# Fitting a nanobody to the helices of a STAS domain protein

The helical site on this STAS domain-containing protein from Megamonas poses a mixed chemical problem. Leucines, tyrosines and a cysteine offer nonpolar surface, but glutamates and a lysine lie among them. A binder has to cover the greasy parts without stripping water from charged groups and leaving them partnerless.

Our binder is a 113-residue nanobody, numbered sequentially along its chain rather than by an antibody scheme. All structures and binding effects here come from evaluating computer-modelled interfaces, and none is measured.

Target: MQITKTKDEKKPNMDCVNLLTSVLIYYPEISKISIEPDEKIYINYIIQKILTDEKIEKTRTLLEECLKSYHYLEKTQVECDEVKVNIEEKATFITIKRDMKTFSHGELRLINTLINEEFGELLIMDTDKIPMIDSTMLAQMDLIDTMFASLKINPVVEKMIGIREAGRVIVFNK

Starting nanobody: DVQLVESGGGLVQPGGSLRLSCAASESIFPDYNMAWYRQGPGEQRELVAVIARRFIAIYADSVKGRFTISRDNAKNMVYLLMSNLRPEDTAVYYCNRGGSKPWGQGTQVTVSS

Structure prediction before any mutation:
């Protein structure tokens, strides 16, 4: 794992670094995750196939409807929710945008389960990381919950990006 | 354009169980999230459970641990298994796709001693 810091302004938000790192470790299906100073979180998936327009629309509708139901049942006053699906360079990119104030680990888990159920074998993911089902895995889940809570109180002041490259998780600011 | 017909309701004592069924008129079942709603006397219709894809289920807090939503895509059926029923579960239960389209007649569940 490699973390790059900017030397200019300040120390990076370490809670955000820990969150993005933990998410990418625990959820190998996610290709990129970012958090912006306007308190938005972006979750990206890459599907190694060009989806038809029909499949794209069905996928977007299923995701949007399921998340809407989740928000209703959790009584969440959502401020931002967007699902975008784009085709680029022989692949399909799914981007989910949410507001940090109302986003939760439970919703992240639901999103990831839906995407994996729909596209599993077509997802570009790091298969070298196998989560351990022990105290280490439980610590990662607790850390994610704690860091979400922390960032709702102390938002980032610069864009933070987590990506997966060559089997490594890299977190940096811009 | 899909017709949904609910069945399996009835009168049951507290603590009892019922299994509701929902039959769909068309075979494009796997493309939709399916849900059960209920409406008690004088109340607004409320979402109870959603099943996305084959097995991803989400429940209202009031029914977690007691109700199970499932689907059989080959038979175009959605089910709601209700256990440990309480008087407050008394309602007309409706099967629906995402809260839209015409609603069916529903099936009455009455929990009473």
């Amino acid at each position: 794992m490699q973390i790059t810091k900017t030397k200019d302004e300040k120390k990076p938000n370490m809670d955000c670094v820990n969150l993005l790192t933990s998410v990418l470790i625990y959820y190998p299906e996610i290709s990129k995750i970012s958090i912006e100073p306007d308190e938005k979180i972006y979750i990206n998936y890459i599907i190694q196939k060009i989806l038809t327009d029909e499949k794209i629309e069905k996928t977007r509708t299923l995701l949007e409807e399921c998340l809407k139901s989740y928000h209703y049942l959790e009584k969440t006053q959502v401020e931002c929710d967007e699902v975008k699906v784009n085709i680029e360079e022989k692949a399909t990119f799914i981007t989910i945008k949410r507001d940090m104030k109302t986003f939760s680990h439970g919703e992240l888990r639901l999103i990831n389960t839906l995407i994996n159920e729909e596209f599993g074998e077509l997802l570009i993911m790091d298969t070298d990381k196998i989560p351990m089902i022990d105290s280490t895995m439980l610590a990662q889940m607790d850390l994610i919950d704690t860091m979400f809570a922390s960032l709702k109180i102390n938002p980032v002041v610069e864009k933070m990006i987590g990506i997966r490259e060559a089997g490594r998780v890299i977190v940096f600011n811009k | 354009d899909v017709q949904l017909v609910e069945s399996g309701g009835g009168l049951v004592q507290p603590g009892g169980s019922l299994r509701l069924s929902c039959a769909a008129s068309e075979s494009i079942f796997p493309d939709y999230n399916m849900a059960w709603y209920r409406q008690g006397p004088g109340e607004q219709r409320e979402l109870v459970a959603v099943i996305a894809r084959r097995f991803i289920a989400i429940y209202a807090d009031s029914v977690k641990g007691r109700f199970t939503i499932s689907r059989d895509n080959a038979k175009n059926m959605v089910y709601l298994l209700m256990s440990n029923l309480r008087p407050e579960d008394t309602a007309v239960y409706y099967c629906n796709r995402g809260g839209s389209k015409p609603w069916g007649q529903g099936t009455q569940v009455t929990v009473s001693s």

At the outset, the nanobody's CDR1 loop meets target Lys58 and Leu62. CDR2 reaches Glu117, Glu118 and a largely nonpolar patch including Tyr70, Leu110 and Leu114, while framework Leu47 rests against target Ser69, Tyr72 and Leu73. Each variant is built on the best design so far and compared with it.

## CDR1 and the edge of CDR2

Y32M in CDR1 and Y59V in CDR2 together reduce predicted binding sharply. Binder Tyr32 has no consistent target contact, and Tyr59 only grazes target Leu73, yet the variant cannot be placed reliably on the target. One or both rings may support the nanobody's own structure, but the contacts do not explain the loss.

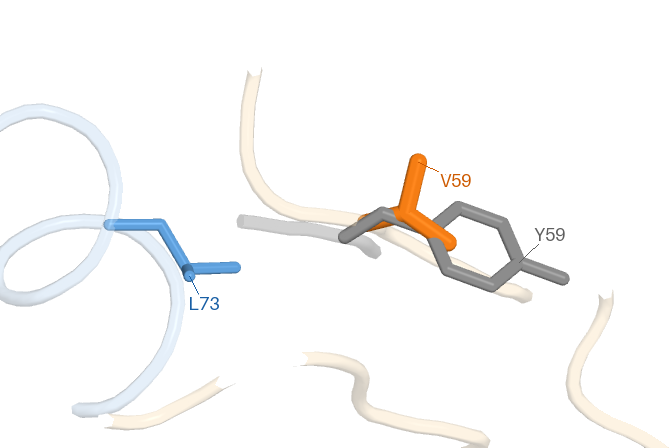
Y59V near target Leu73, with the old side chain gray, the new one orange and target residues blue, as in all the close-ups. Only one of the repeated predictions is pictured each time, with dashes for its possible hydrogen bonds; only those that persist from model to model count as bonds in the text.

D31N, in CDR1, is expected to hurt. Binder Asp31 forms a salt bridge with target Lys58, whereas the similarly shaped but neutral Asn makes a hydrogen bond. Losing the charge attraction is a plausible cause, and Asp stays.

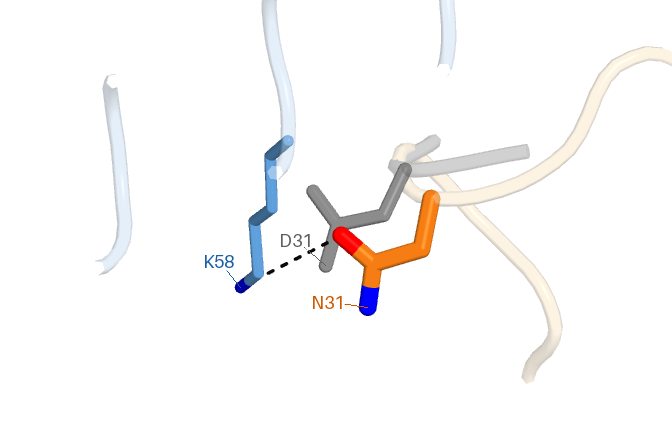
D31N beside target Lys58.

## The helix carrying Glu117

With I56T in CDR2, predicted binding is greatly improved. Binder Ile56 lies against target Thr113, Leu114 and Glu117. Thr keeps the first two contacts and hydrogen-bonds to Glu117 through both side chain and backbone. It seems suited to this boundary, offering a methyl to nonpolar neighbors and a hydroxyl to the acid. Binder Asn33 also gains a hydrogen bond to target Glu65, and binder Arg54 settles against Glu117. This becomes the best design so far.

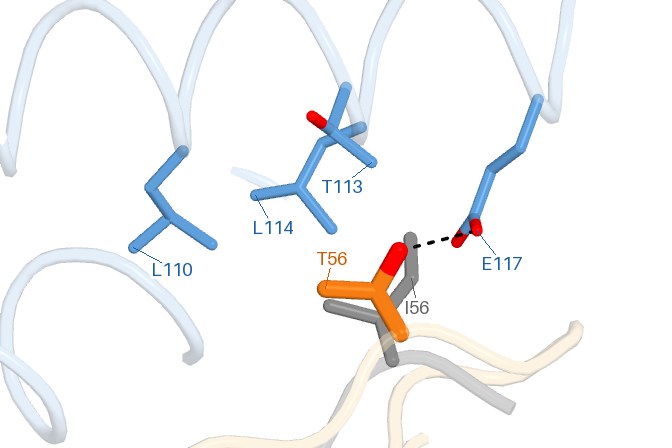
I56T among target Leu110, Thr113, Leu114 and Glu117.

Pairing R53T in CDR2 with G98L in CDR3 improves predicted binding. Binder Arg53 has a salt bridge to target Glu118, but also sits near the like charge of target Lys55. Thr gives up both and still touches target Leu62. Leu98 meets target Glu65, where Gly had no regular contact, while binder Leu47 loses target Ser69. Less repulsion or added packing could account for the gain, and the pair cannot be separated. Both changes are carried forward.

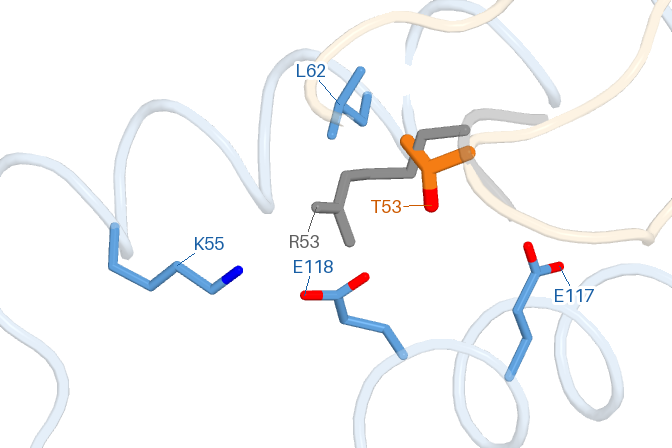
R53T with target Lys55, Leu62, Glu117 and Glu118.

Predicted binding is essentially unchanged by A52S and I58L, both in CDR2. Binder Ala52 only brushes the target, while Ser hydrogen-bonds to Glu117. Leu58 keeps Ile's contacts with target Tyr70 and Leu110 but trades Cys66 for Ser69. Binder Arg54 swaps its backbone hydrogen bond to Glu117 for a salt bridge with Glu118. These exchanges may cancel out, and neither change is kept.

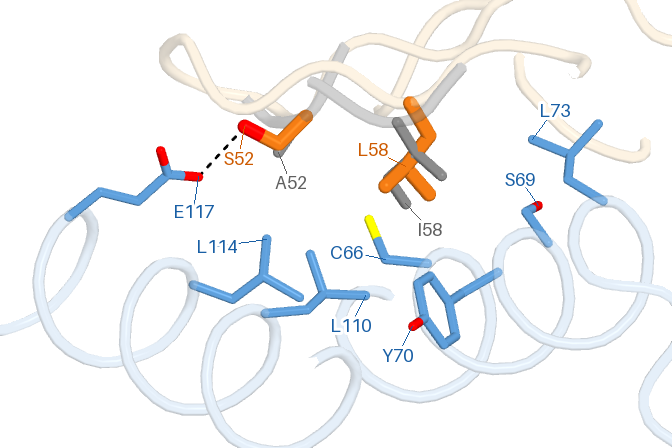
I58L and A52S amid target Cys66, Ser69, Tyr70, Leu73, Leu110, Leu114 and Glu117.

## CDR3 and the turn of CDR2

G99Y, in CDR3, leaves predicted binding about the same. Gly has no lasting contact, whereas Tyr lies across target Glu65, Lys68 and Ser69 and hydrogen-bonds to the Ser69 backbone. Binder Asp31 and Arg54 also gain salt bridges. The extra contacts bring no evident benefit, perhaps because covering polar surface costs as much as it returns, so Gly stays.

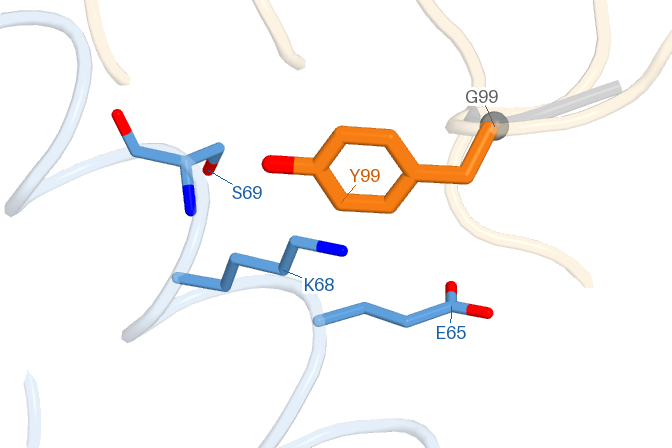
G99Y against target Glu65, Lys68 and Ser69.

Combining R54K in CDR2 with S100G in CDR3 is expected neither to help nor to hurt. Lys preserves the positive charge and Arg's contacts with target Glu117, adding a hydrogen bond to that residue's backbone. Binder position 100 has no stable target contact either way. The pair is not adopted.

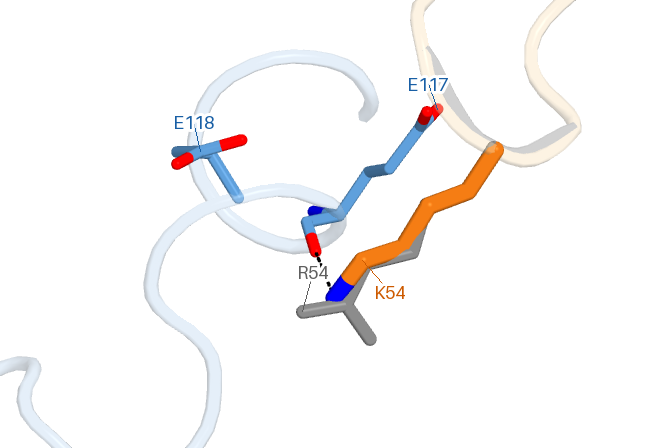
R54K near target Glu117 and Glu118.

R97G, also in CDR3, is expected to hurt badly. Binder Arg97 has no persistent target contact, yet the variant has no dependable bound arrangement. Arg might brace the loop or favor the acidic surface from a distance, and Gly could make the backbone too flexible. The contacts cannot settle this, and Arg remains.

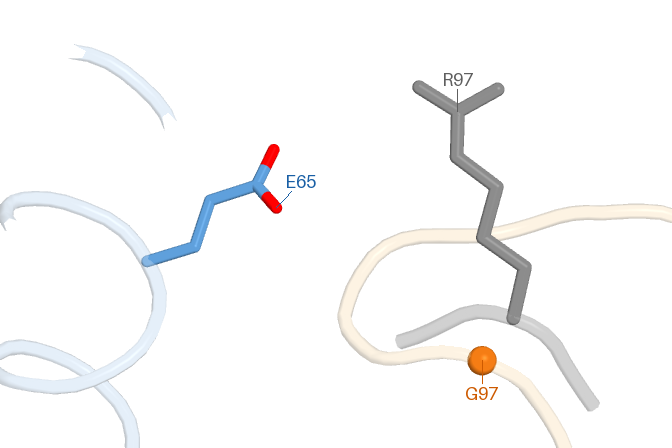
R97G with target Glu65.

Two CDR2 histidines, A52H and F55H, make little difference to predicted binding. His52 reaches much further than Ala, contacting target Leu62, Cys66, Leu114 and Glu117 and hydrogen-bonding to Glu118. His55 matches Phe's packing and backbone hydrogen bond with Glu117. Binder Thr53 leaves Leu62 for hydrogen bonds to these glutamates. There appears to be room for a ring at 52, but the pair offers no advantage and is set aside.

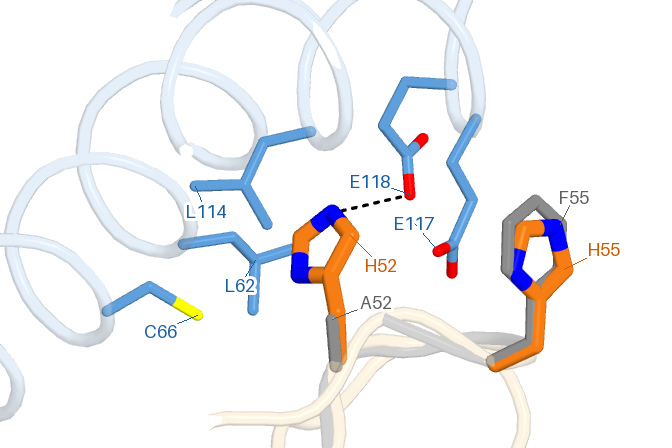
A52H and F55H with target Leu62, Cys66, Leu114, Glu117 and Glu118.

## Around Glu117 and Lys58

Predicted binding is strongly reduced by T56M in CDR2. Binder Thr56 fits against target Thr113 and Leu114 while hydrogen-bonding to Glu117, and with Met no trustworthy complex emerges. Like the original Ile, Met is larger and lacks a hydroxyl, which suggests that this spot prefers a compact hydrogen-bond donor. Thr is retained.

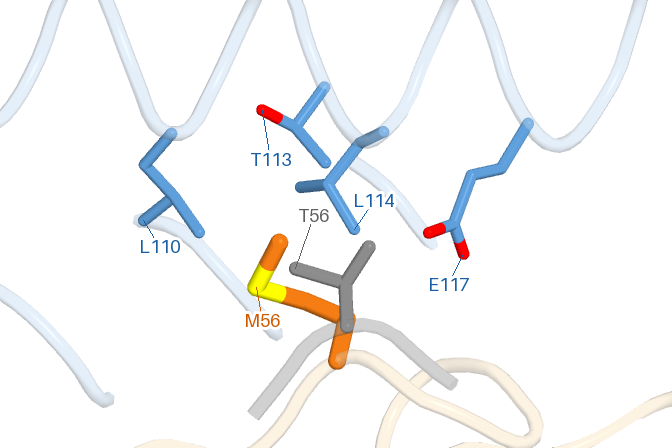
T56M among target Leu110, Thr113, Leu114 and Glu117.

D31E with Y32G, both in CDR1, reduces predicted binding. In the best design so far, binder Asp31 holds target Lys58 through a backbone hydrogen bond, and Glu forms a salt bridge instead. Tyr32 skims target Lys58 and Leu62, while Gly skims only Leu62. CDR2 contacts shift too: binder Thr53 moves from Leu62 to Glu117, and Arg54 loses its hold on Glu117. Removing the ring may unsettle the loops, though the longer acid could also be responsible. Both changes are dropped.

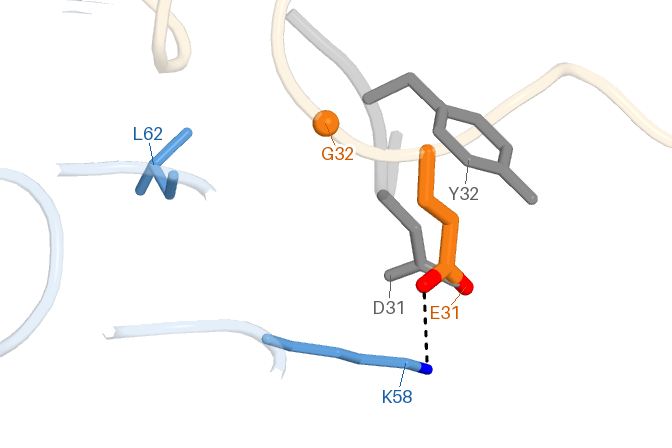
D31E and Y32G beside target Lys58 and Leu62.

R54Y, in CDR2, brings a large reduction in predicted binding. Tyr lies against target Glu117 and Glu118 but lacks Arg's backbone hydrogen bond to Glu117, and binder Phe55 loses its packing there. A neutral ring probably suits this acidic spot less well than a flexible, positive side chain, so Arg stays.

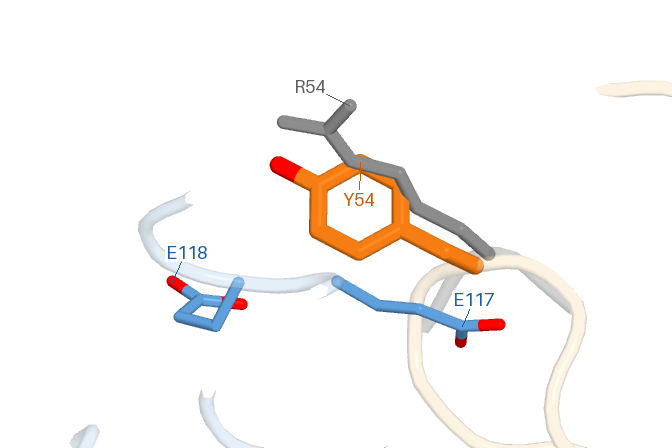
R54Y against target Glu117 and Glu118.

F55M in CDR2 plus L98F in CDR3 is expected to hurt. Met keeps the backbone hydrogen bond to target Glu117 but loses Phe's packing. Phe98 extends Leu's contact with target Glu65 to Ser69. Binder Asp31 and Arg54 gain salt bridges, though Arg54 loses its backbone bond to Glu117. The new ring may be awkward on this polar surface, but either change could carry the cost, and neither is kept.

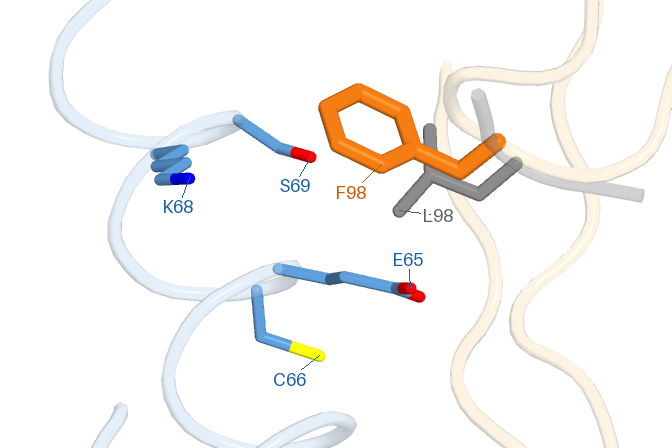
L98F near target Glu65, Cys66, Lys68 and Ser69.

## Side chains along the loops

R54K on its own leaves predicted binding effectively unchanged. Lys again reproduces Arg's contacts with target Glu117 and adds a hydrogen bond to its backbone. Set beside the Tyr result, this suggests that either long, basic side chain serves at this CDR2 position. The design keeps Arg.

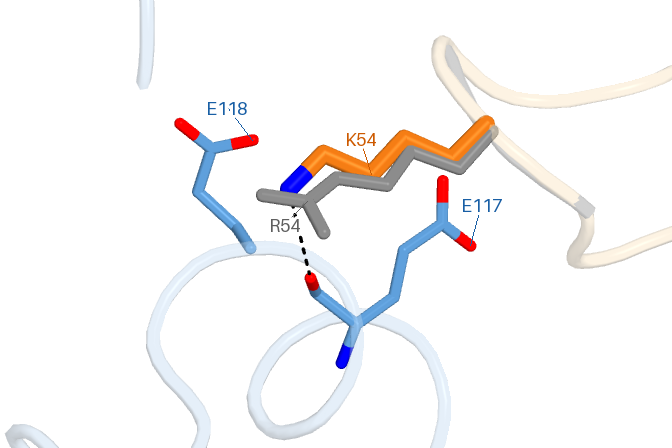
R54K beside target Glu117 and Glu118.

Next door, F55G has no clear effect on predicted binding. Gly gives up Phe's packing and backbone hydrogen bond, leaving only a glancing contact with target Glu117. Binder Asp31 and Arg54 gain salt bridges, Arg54 loses its backbone bond to Glu117, and Leu47 regains target Ser69. The ring seems dispensable, possibly because other contacts compensate, but Gly is not adopted.

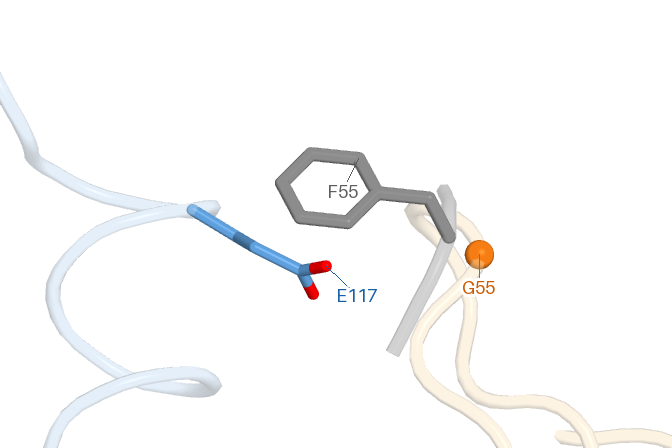
F55G next to target Glu117.

F55L in CDR2 and R97D in CDR3 reduce predicted binding severely. No reliable complex is modelled, so the fate of binder Phe55's contacts with target Glu117 is unknown. Since Gly is tolerated at 55 but not at 97, losing Arg97 is the likelier cause, although this pair does not isolate it. Both are discarded.

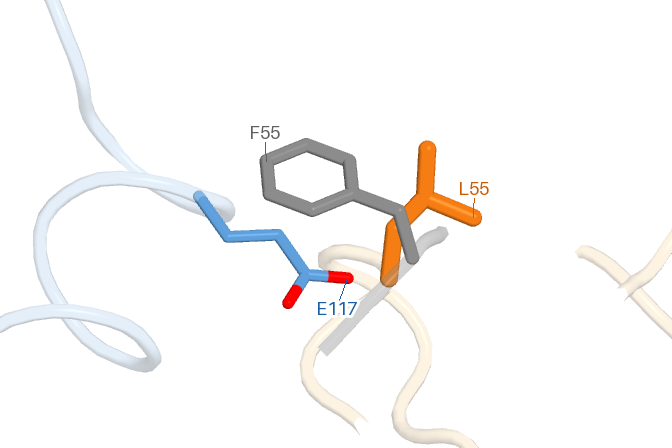
F55L near target Glu117, with the variant laid onto the earlier design's pose.

With P30S in CDR1, predicted binding is about unchanged. Neither residue makes sustained contact with the target, and the loop apparently does not need proline's rigidity here. Pro stays.

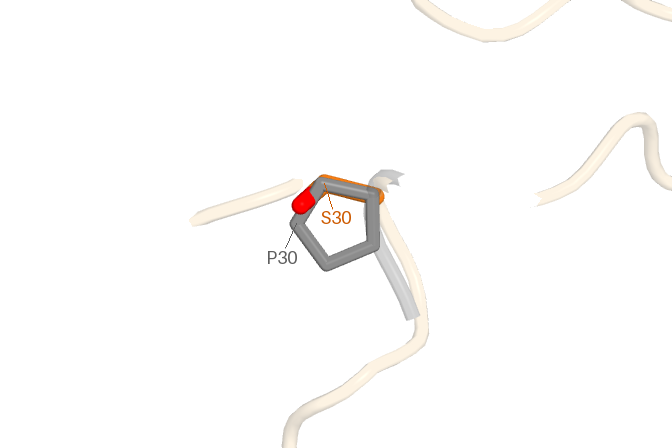
P30S, with no target residue close enough to be drawn.

## What the target wants

The best design overall carries R53T, I56T and G98L. Its predicted binding is greatly improved over the start, and its interface is modelled with confidence.

Final nanobody: DVQLVESGGGLVQPGGSLRLSCAASESIFPDYNMAWYRQGPGEQRELVAVIATRFTAIYADSVKGRFTISRDNAKNMVYLLMSNLRPEDTAVYYCNRLGSKPWGQGTQVTVSS

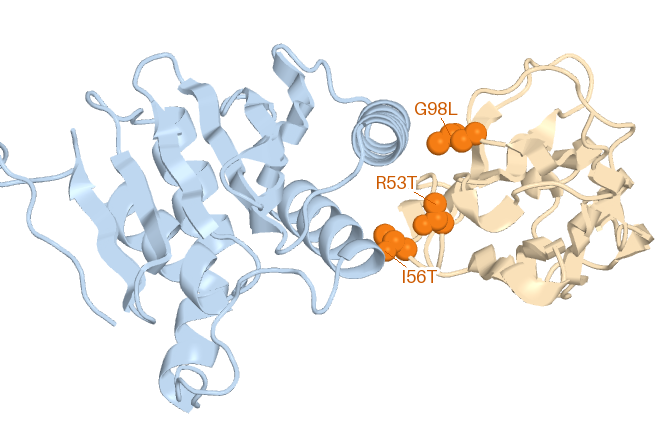
The whole final complex, with the target pale blue, the binder pale orange and side chains that differ from the start as orange spheres.

The predictions favor an interface centered on CDR2 and target Glu117. Binder positions 54 to 56 make backbone hydrogen bonds to that glutamate, with Thr56 adding a hydroxyl while resting against target Thr113 and Leu114. Position 54 does best with Arg or Lys, while 55 can do without its ring. Thr53 and Leu98, touching target Leu62 and Glu65, are favored as a pair.

Around this center, binder Ile58 and Leu47 cover the nonpolar stretch of target Cys66, Tyr70, Tyr72, Leu73 and Leu110. Binder Asp31 is preferred over Asn beside target Lys58. Binder Asn33 hydrogen-bonds to target Leu62 and Glu65, and framework Lys64 pairs with target Glu74, though neither is varied here.

The predictions argue against larger nonpolar residues at 56, Tyr at 54 and replacing Arg97, despite its lack of steady contact. They also suggest caution with Tyr32, since both paired changes that remove it are expected to hurt. Extra contacts from positions 52 or 99 bring no predicted gain in the variants tried.